Side-chain swaps in a minibinder against a histidine phosphatase family protein

The target was a histidine phosphatase family protein from the Bacteroidota/Chlorobiota group.

Target sequence: MKTLYVVRHAKSAWDDLRLTDKERTLNERGRHDAPMMAKYVAKHHPHPHVLISSTATRAWSTAEEFIDAFDLSKNHVIRTDAIYEAPLTSLLGVVTTIDDEFDKAMLVGHNPGVTELIRYLSGDSFTHMPTCGVVLLTFSHATSWQEIGKGTGSIKAFLYPKMLV

Starting minibinder, 83 residues: GLPDILRKNIEKLKRIFGVGEDDDANIPYDLSYRYDKANGVVTVHFDFDYDADAEPTDEQRAQSEAVVAQFARELEEWFRRNQ

In silico complex, binder last:
């Protein structure tokens, strides 16, 4: 069985217009939501053993909170441009190439790609991933990440900041 | 320059949704862009927060869609001129 957390980065800022889009940081709300969501997931849900993040600052800052809450080894953290504002096909490429030694993984990315990924993998009518949203997908019949595809997973949990306040 | 393009369009979006100029925390949408240098195309992503207190009106949707489209064209022109 494979387990995938899909995470959308927390709320980002537009307060420094000299930064590129990739360099934009979390805003005040994002800096509150990311540690709150990470702590909640770590307390109530299985811990992933590998985390793969977009290189965008807002995504990496979100990922760092989860890495800390799960106490993940640096050797099990991957930063890749392949997730940065990536379409579904690129995200599938990332997920299907996860090392099979890991049964539980987390991906931190961007909309619309993460919303599309969830819909594709689950076959669910999932409409929208909010910022700092977390979806837990389970693939009960997959023994390799290469076996995951359209409709092969199920949404086990959908968590987002406003449900916890 | 690029900061001027960003400021102008961000201020338009804030006005459409009734957000104060200095209020970054209560923006009810997310906005990002990416320049595809190989094709000379800018993609602007705009979505309304799922958990916002109110749904956007039809007028707000139409106005924001128009701003986003123009923003993308302005960014494309700027990036093409500046590599």
């Amino acid at each position: 069985m494979k387990t995938l957390y899909v995470v959308r980065h927390a709320k980002s800022a537009w307060d420094d217009l000299r930064l590129t889009d990739k360099e934009r940081t979390l805003n005040e709300r994002g800096r509150h939501d990311a540690p709150m969501m990470a702590k909640y997931v770590a307390k109530h849900h299985p811990h992933p053993h590998v985390l793969i993040s977009s290189t965008a600052t807002r995504a990496w800052s979100t990922a760092e909170e989860f890495i800390d809450a799960f106490d993940l080894s640096k050797n099990h953290v991957i930063r890749t441009d392949a997730i940065y504002e990536a379409p579904l096909t690129s995200l599938l490429g990332v997920v299907t190439t996860i090392d099979d030694e890991f049964d539980k993984a987390m991906l931190v990315g961007h909309n619309p790609g993460v919303t599309e990924l969830i819909r594709y993998l689950s076959g669910d009518s999932f409409t929208h991933m909010p910022t700092c949203g977390v979806v837990l997908l389970t693939f009960s019949h997959a023994t390799s990440w290469q076996e995951i595809g359209k409709g092969t997973g199920s949404i086990k949990a959908f968590l987002y900041p406003k449900m916890l306040v | 320059g690029l900061p001027d393009i960003l400021r102008k369009n961000i201020e338009k979006l804030k006005r459409i949704f009734g957000v104060g100029e200095d209020d970054d925390a209560n923006i009810p949408y997310d906005l990002s862009y990416r320049y595809d240098k190989a094709n000379g195309v800018v993609t602007v992503h705009f979505d309304f927060d799922y958990d916002a207190d109110a749904e956007p009106t039809d007028e707000q949707r139409a106005q924001s869609e128009a701003v986003v489209a123009q923003f993308a064209r302005e960014l494309e022109e700027w990036f093409r001129r500046n590599q």

All structures and binding effects described here were computed rather than measured, and they may be mistaken.

The first mutant carried D30→S in the binder's first strand, where the aspartate had formed a salt bridge with target R8 and rested against T131. It ranked far worse than the starting design and was dropped. The calculation could not place it on the target with confidence, so there were no new contacts to read. A short, neutral serine was probably a poor substitute for a carboxylate in this basic part of the target.

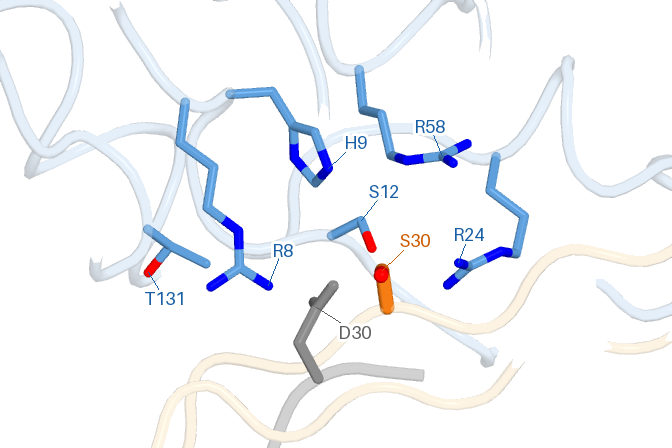
The D30→S swap near target R8, H9, S12 and T131, with the old side chain in gray, the new one in orange and target residues in blue. Each close-up shows one of several predicted models, with close polar atoms joined by dashes; some don't hold up in repeat predictions, and the text doesn't count them.

Next along the strand, L31→Q replaced a leucine that lay against target W14 and made backbone hydrogen bonds to W14 and R24. Computed binding went down, and the leucine stayed. Glutamine still touched W14 but kept only the bond to R24, while binder R34 lost its contact with target E85 and binder H45 its contact with N111. A polar amide presumably suited the tryptophan ring less well than leucine did.

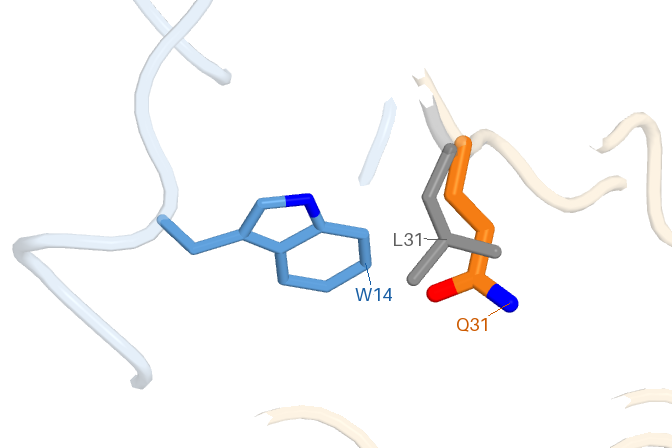
The L31→Q swap beside target W14.

In the first helix, L6→M changed a leucine that sat against target W14 and L17. The mutant was a poorer predicted binder and was set aside. Methionine touched the same two residues, so the contacts did not explain the result, although its more flexible chain may have been costlier to hold in place.

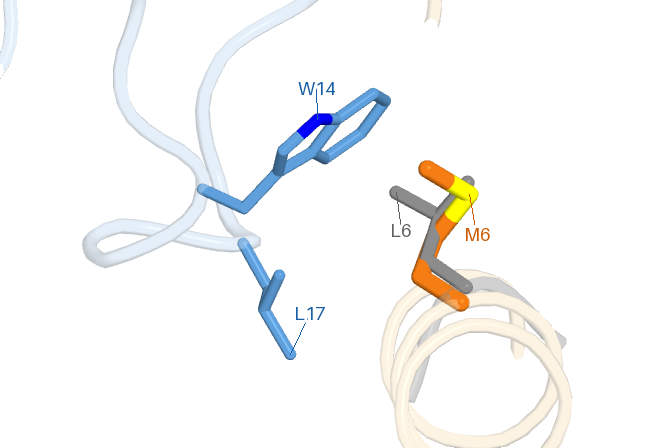
The L6→M swap with target W14 and L17.

The loop swap D51→Y removed an aspartate that paired with target R29 and met K162 through both packing and a backbone hydrogen bond. The calculation favored this mutant, which became the working design. The tyrosine only grazed K162, and the salt bridge and hydrogen bond were gone, so the contacts offered no clear reason for the gain. The charge pair with R29 was apparently dispensable.

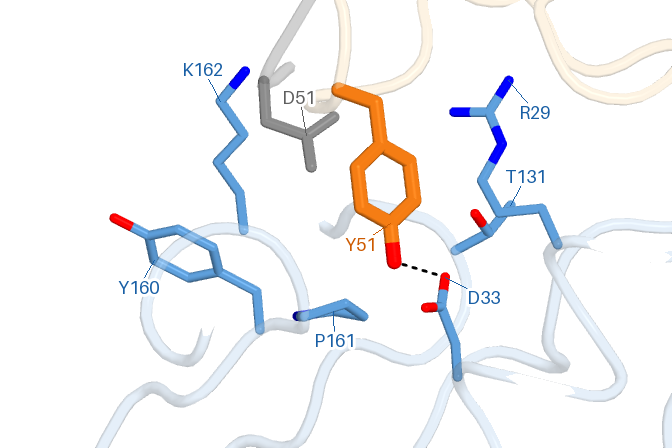
The D51→Y swap near target R29, Y160, P161 and K162.

With Y51 in place, L2→R altered a first-helix residue that had no lasting contact with the target. The ranking hardly moved, and the swap was not kept. Arginine made a hydrogen bond to the backbone of target R18, but such a bond at the edge of an interface may be worth little more than the bonds to water it replaces.

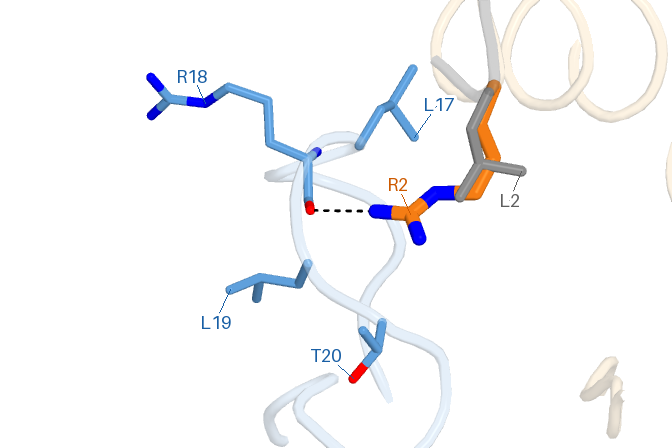
The L2→R swap alongside target L17, R18, L19 and T20.

In the first strand, Y33→L replaced a tyrosine that lay against target W14 and D21. It had made two hydrogen bonds to D21, one from its own backbone and one from its side chain to the target backbone. The predicted effect was strongly negative, and the tyrosine was retained. Leucine preserved the packing partners and the first bond but could not make the second. Binder L6 also parted from target W14, and binder D47 from H128, while new contacts from binder D30 to target S12 and binder Y51 to P130 did not compensate. The ring and the hydroxyl may both have mattered, since the swap removed them together.

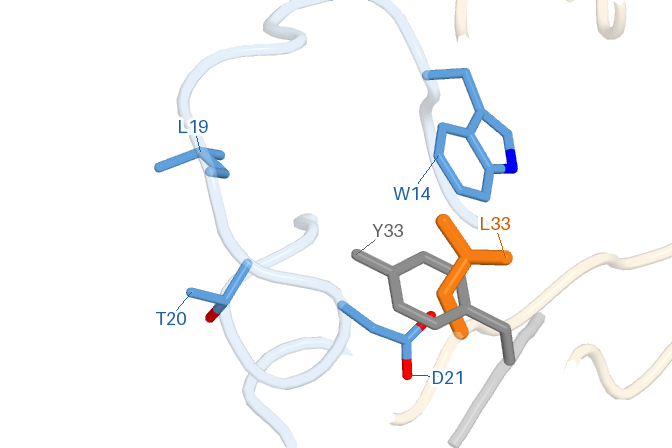
The Y33→L swap with target W14, L19, T20 and D21.

The swap N26→I changed a loop asparagine that only brushed target R29. Computed binding was essentially unchanged, and the working design stood. Isoleucine found no consistent partner on the target, which suggested that this side chain contributed little to recognition.

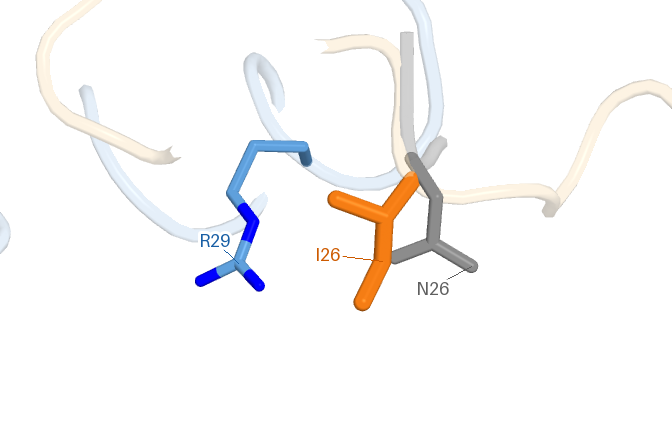
The N26→I swap near target R29.

In the loop after the second strand, D49→S replaced an aspartate that formed a salt bridge with target K11, lay against T131 and hydrogen-bonded to that threonine's side chain and backbone. This mutant ranked worse and was discarded. Serine made only a glancing contact with K11. Binder D30 took up a salt bridge with K11 while losing touch with T131, and binder Y51 bonded to the T131 backbone. These adjustments seemingly could not replace one carboxylate holding both target residues.

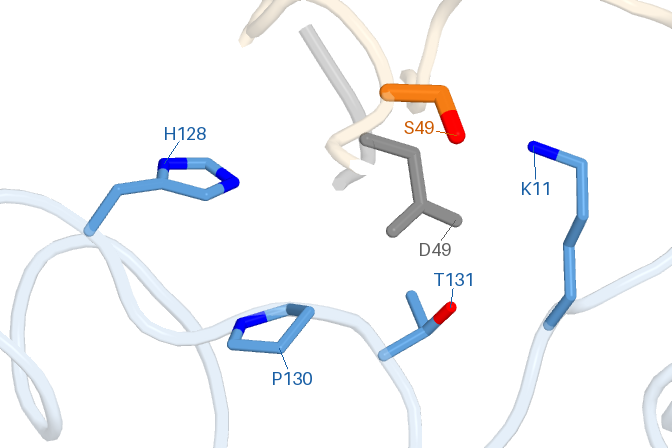
The D49→S swap among target K11, H128, P130 and T131.

At the neighboring position, Y50→D exchanged a tyrosine that had no persistent target contact in the working design. The calculation showed no real preference, so the tyrosine remained. Aspartate rested against target P130, binder L31 regained a backbone bond to W14 that the working design lacked, and binder R34 moved its hydrogen bond from the backbone of target Y84 to that of E85. These small rearrangements appeared to have little net value.

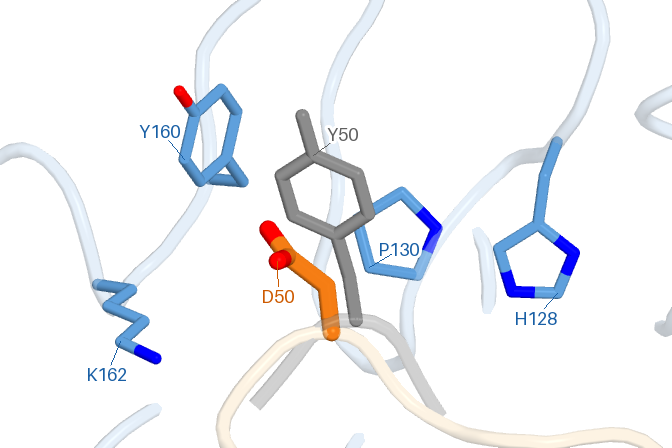
The Y50→D swap near target H128, P130, Y160 and K162.

In the second strand, D47→Y replaced an aspartate that made a salt bridge with target R8, hydrogen-bonded to N111 and touched H128. Computed binding fell steeply, and the swap was rejected. The ring lay against N111, P112 and H128, but both polar interactions disappeared. Elsewhere, binder H45 and Y51 gained contacts while L6, D24 and D30 each lost one. Added packing was probably poor compensation for leaving R8 and N111 without this carboxylate.

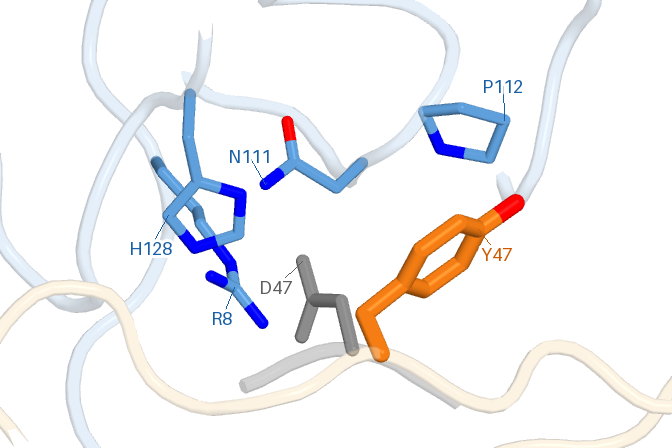
The D47→Y swap with target R8, N111, P112 and H128.

Near the start of the first helix, P3→Y changed a proline that scarcely reached target L17. The mutant ranked about level with the working design and was not carried forward. Tyrosine settled against L17, and hydrogen bonds appeared from binder D30 to target S12 and from the binder L31 backbone to W14. Binder L6 lost its contact with W14, however, so gains and losses may have canceled.

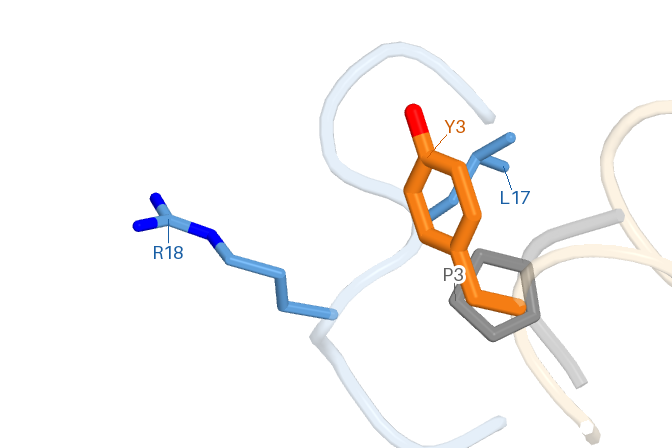
The P3→Y swap beside target L17 and R18.

One helical turn farther on, R7→K replaced an arginine that leaned on target L17. The predicted effect was neutral, and arginine was kept. Lysine made the same contact, and the backbone bond between binder L31 and target W14 appeared again. The hydrocarbon stem of either basic residue could probably serve against the leucine.

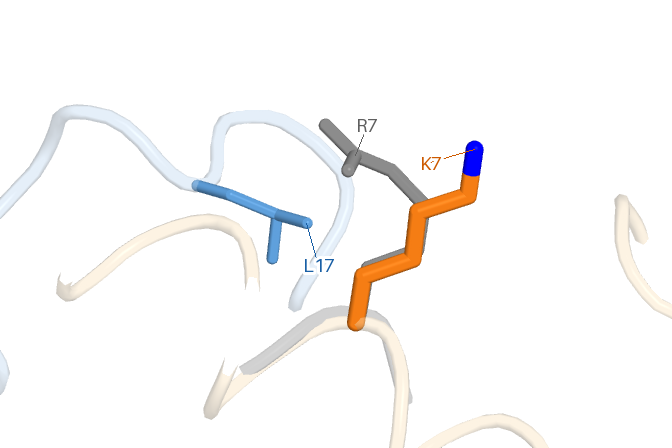
The R7→K swap next to target L17.

The swap D47→I returned to the second-strand aspartate that engaged target R8, N111 and H128. It was strongly disfavored by the calculation, and the aspartate stayed. No reliable bound arrangement emerged for this mutant. Since isoleucine and tyrosine differ greatly in shape yet both fared badly, the missing carboxylate was the likeliest common cause.

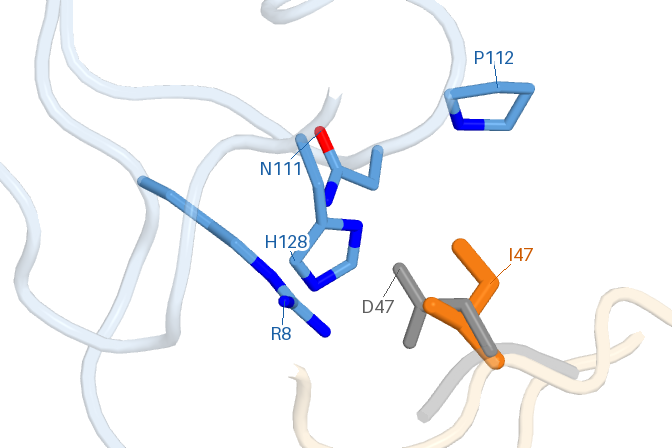
The D47→I swap with target R8, N111, P112 and H128.

Back in the first strand, L31→Y replaced the leucine that, in the working design, lay against target W14 and bonded through its backbone to R24. The result was a much poorer predicted binder, which was set aside. Tyrosine kept both interactions, but binder R34 lost its packing against target Y84, and binder H45 against N111. Glutamine had disturbed the same two binder residues, suggesting that leucine's fit against W14 helped to seat both strands.

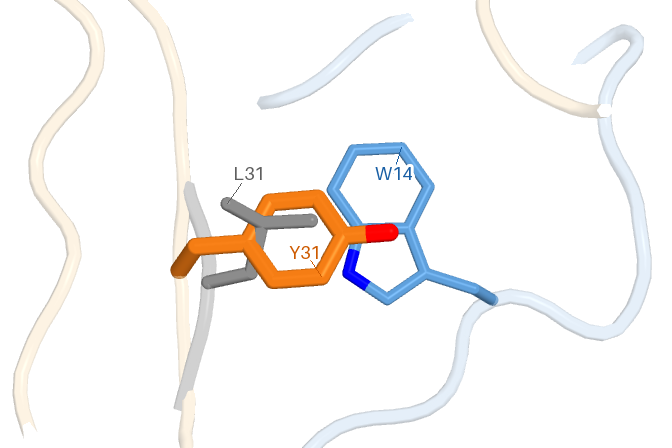
The L31→Y swap beside target W14.

The swap D30→E lengthened by one methylene the first-strand acid that touched target R8 and T131 and formed a salt bridge with R8. Computed binding went up, and this mutant became the working design. Glutamate lay against R8, H9 and T131, formed its salt bridge with K11 instead of R8, and hydrogen-bonded to S12. Binder L31 regained its backbone bond to W14, and binder Y51 came to rest on P130. Taken with the serine result, this suggested that the site favored a negative charge and that a longer reach brought it to more partners.

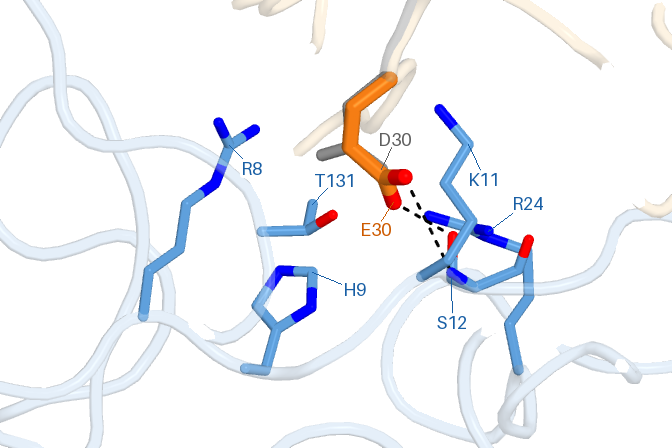
The D30→E swap among target R8, H9, K11, S12, R24 and T131.

The best design overall combined D51→Y and D30→E. It ranked far better than the start, and its interface was predicted with confidence. In this model binder Y51 lay against target P130, F158 and Y160, a nonpolar and aromatic patch that may explain the tyrosine's advantage, although those contacts were not seen when the swap was first made.

Final sequence: GLPDILRKNIEKLKRIFGVGEDDDANIPYELSYRYDKANGVVTVHFDFDYYADAEPTDEQRAQSEAVVAQFARELEEWFRRNQ

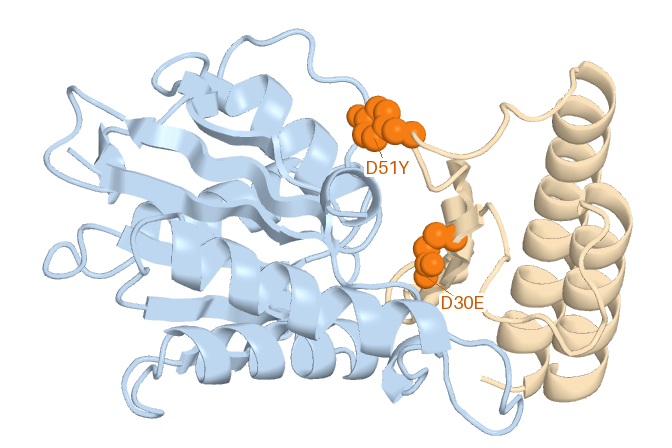
The whole final complex, with the target in pale blue, the binder in pale orange and the side chains of binder E30 and Y51 as orange spheres.

Against this target, the predictions favored a binder with three acidic side chains facing the region around target R8 and K11: glutamate in preference to aspartate at position 30, and aspartates at 47 and 49. Around target W14 they favored leucines at binder positions 6 and 31 and a tyrosine at 33, whose hydroxyl reached the backbone of target D21. At binder position 51 they preferred tyrosine to aspartate, even at the cost of a salt bridge, while positions 2, 3, 7, 26 and 50 were indifferent to the one swap tried at each. The changes to avoid, by these calculations, were neutralizing any of the three acids, trading the tyrosine at 33 for a smaller aliphatic residue, and giving the leucines beside W14 a more flexible, more polar or bulkier replacement.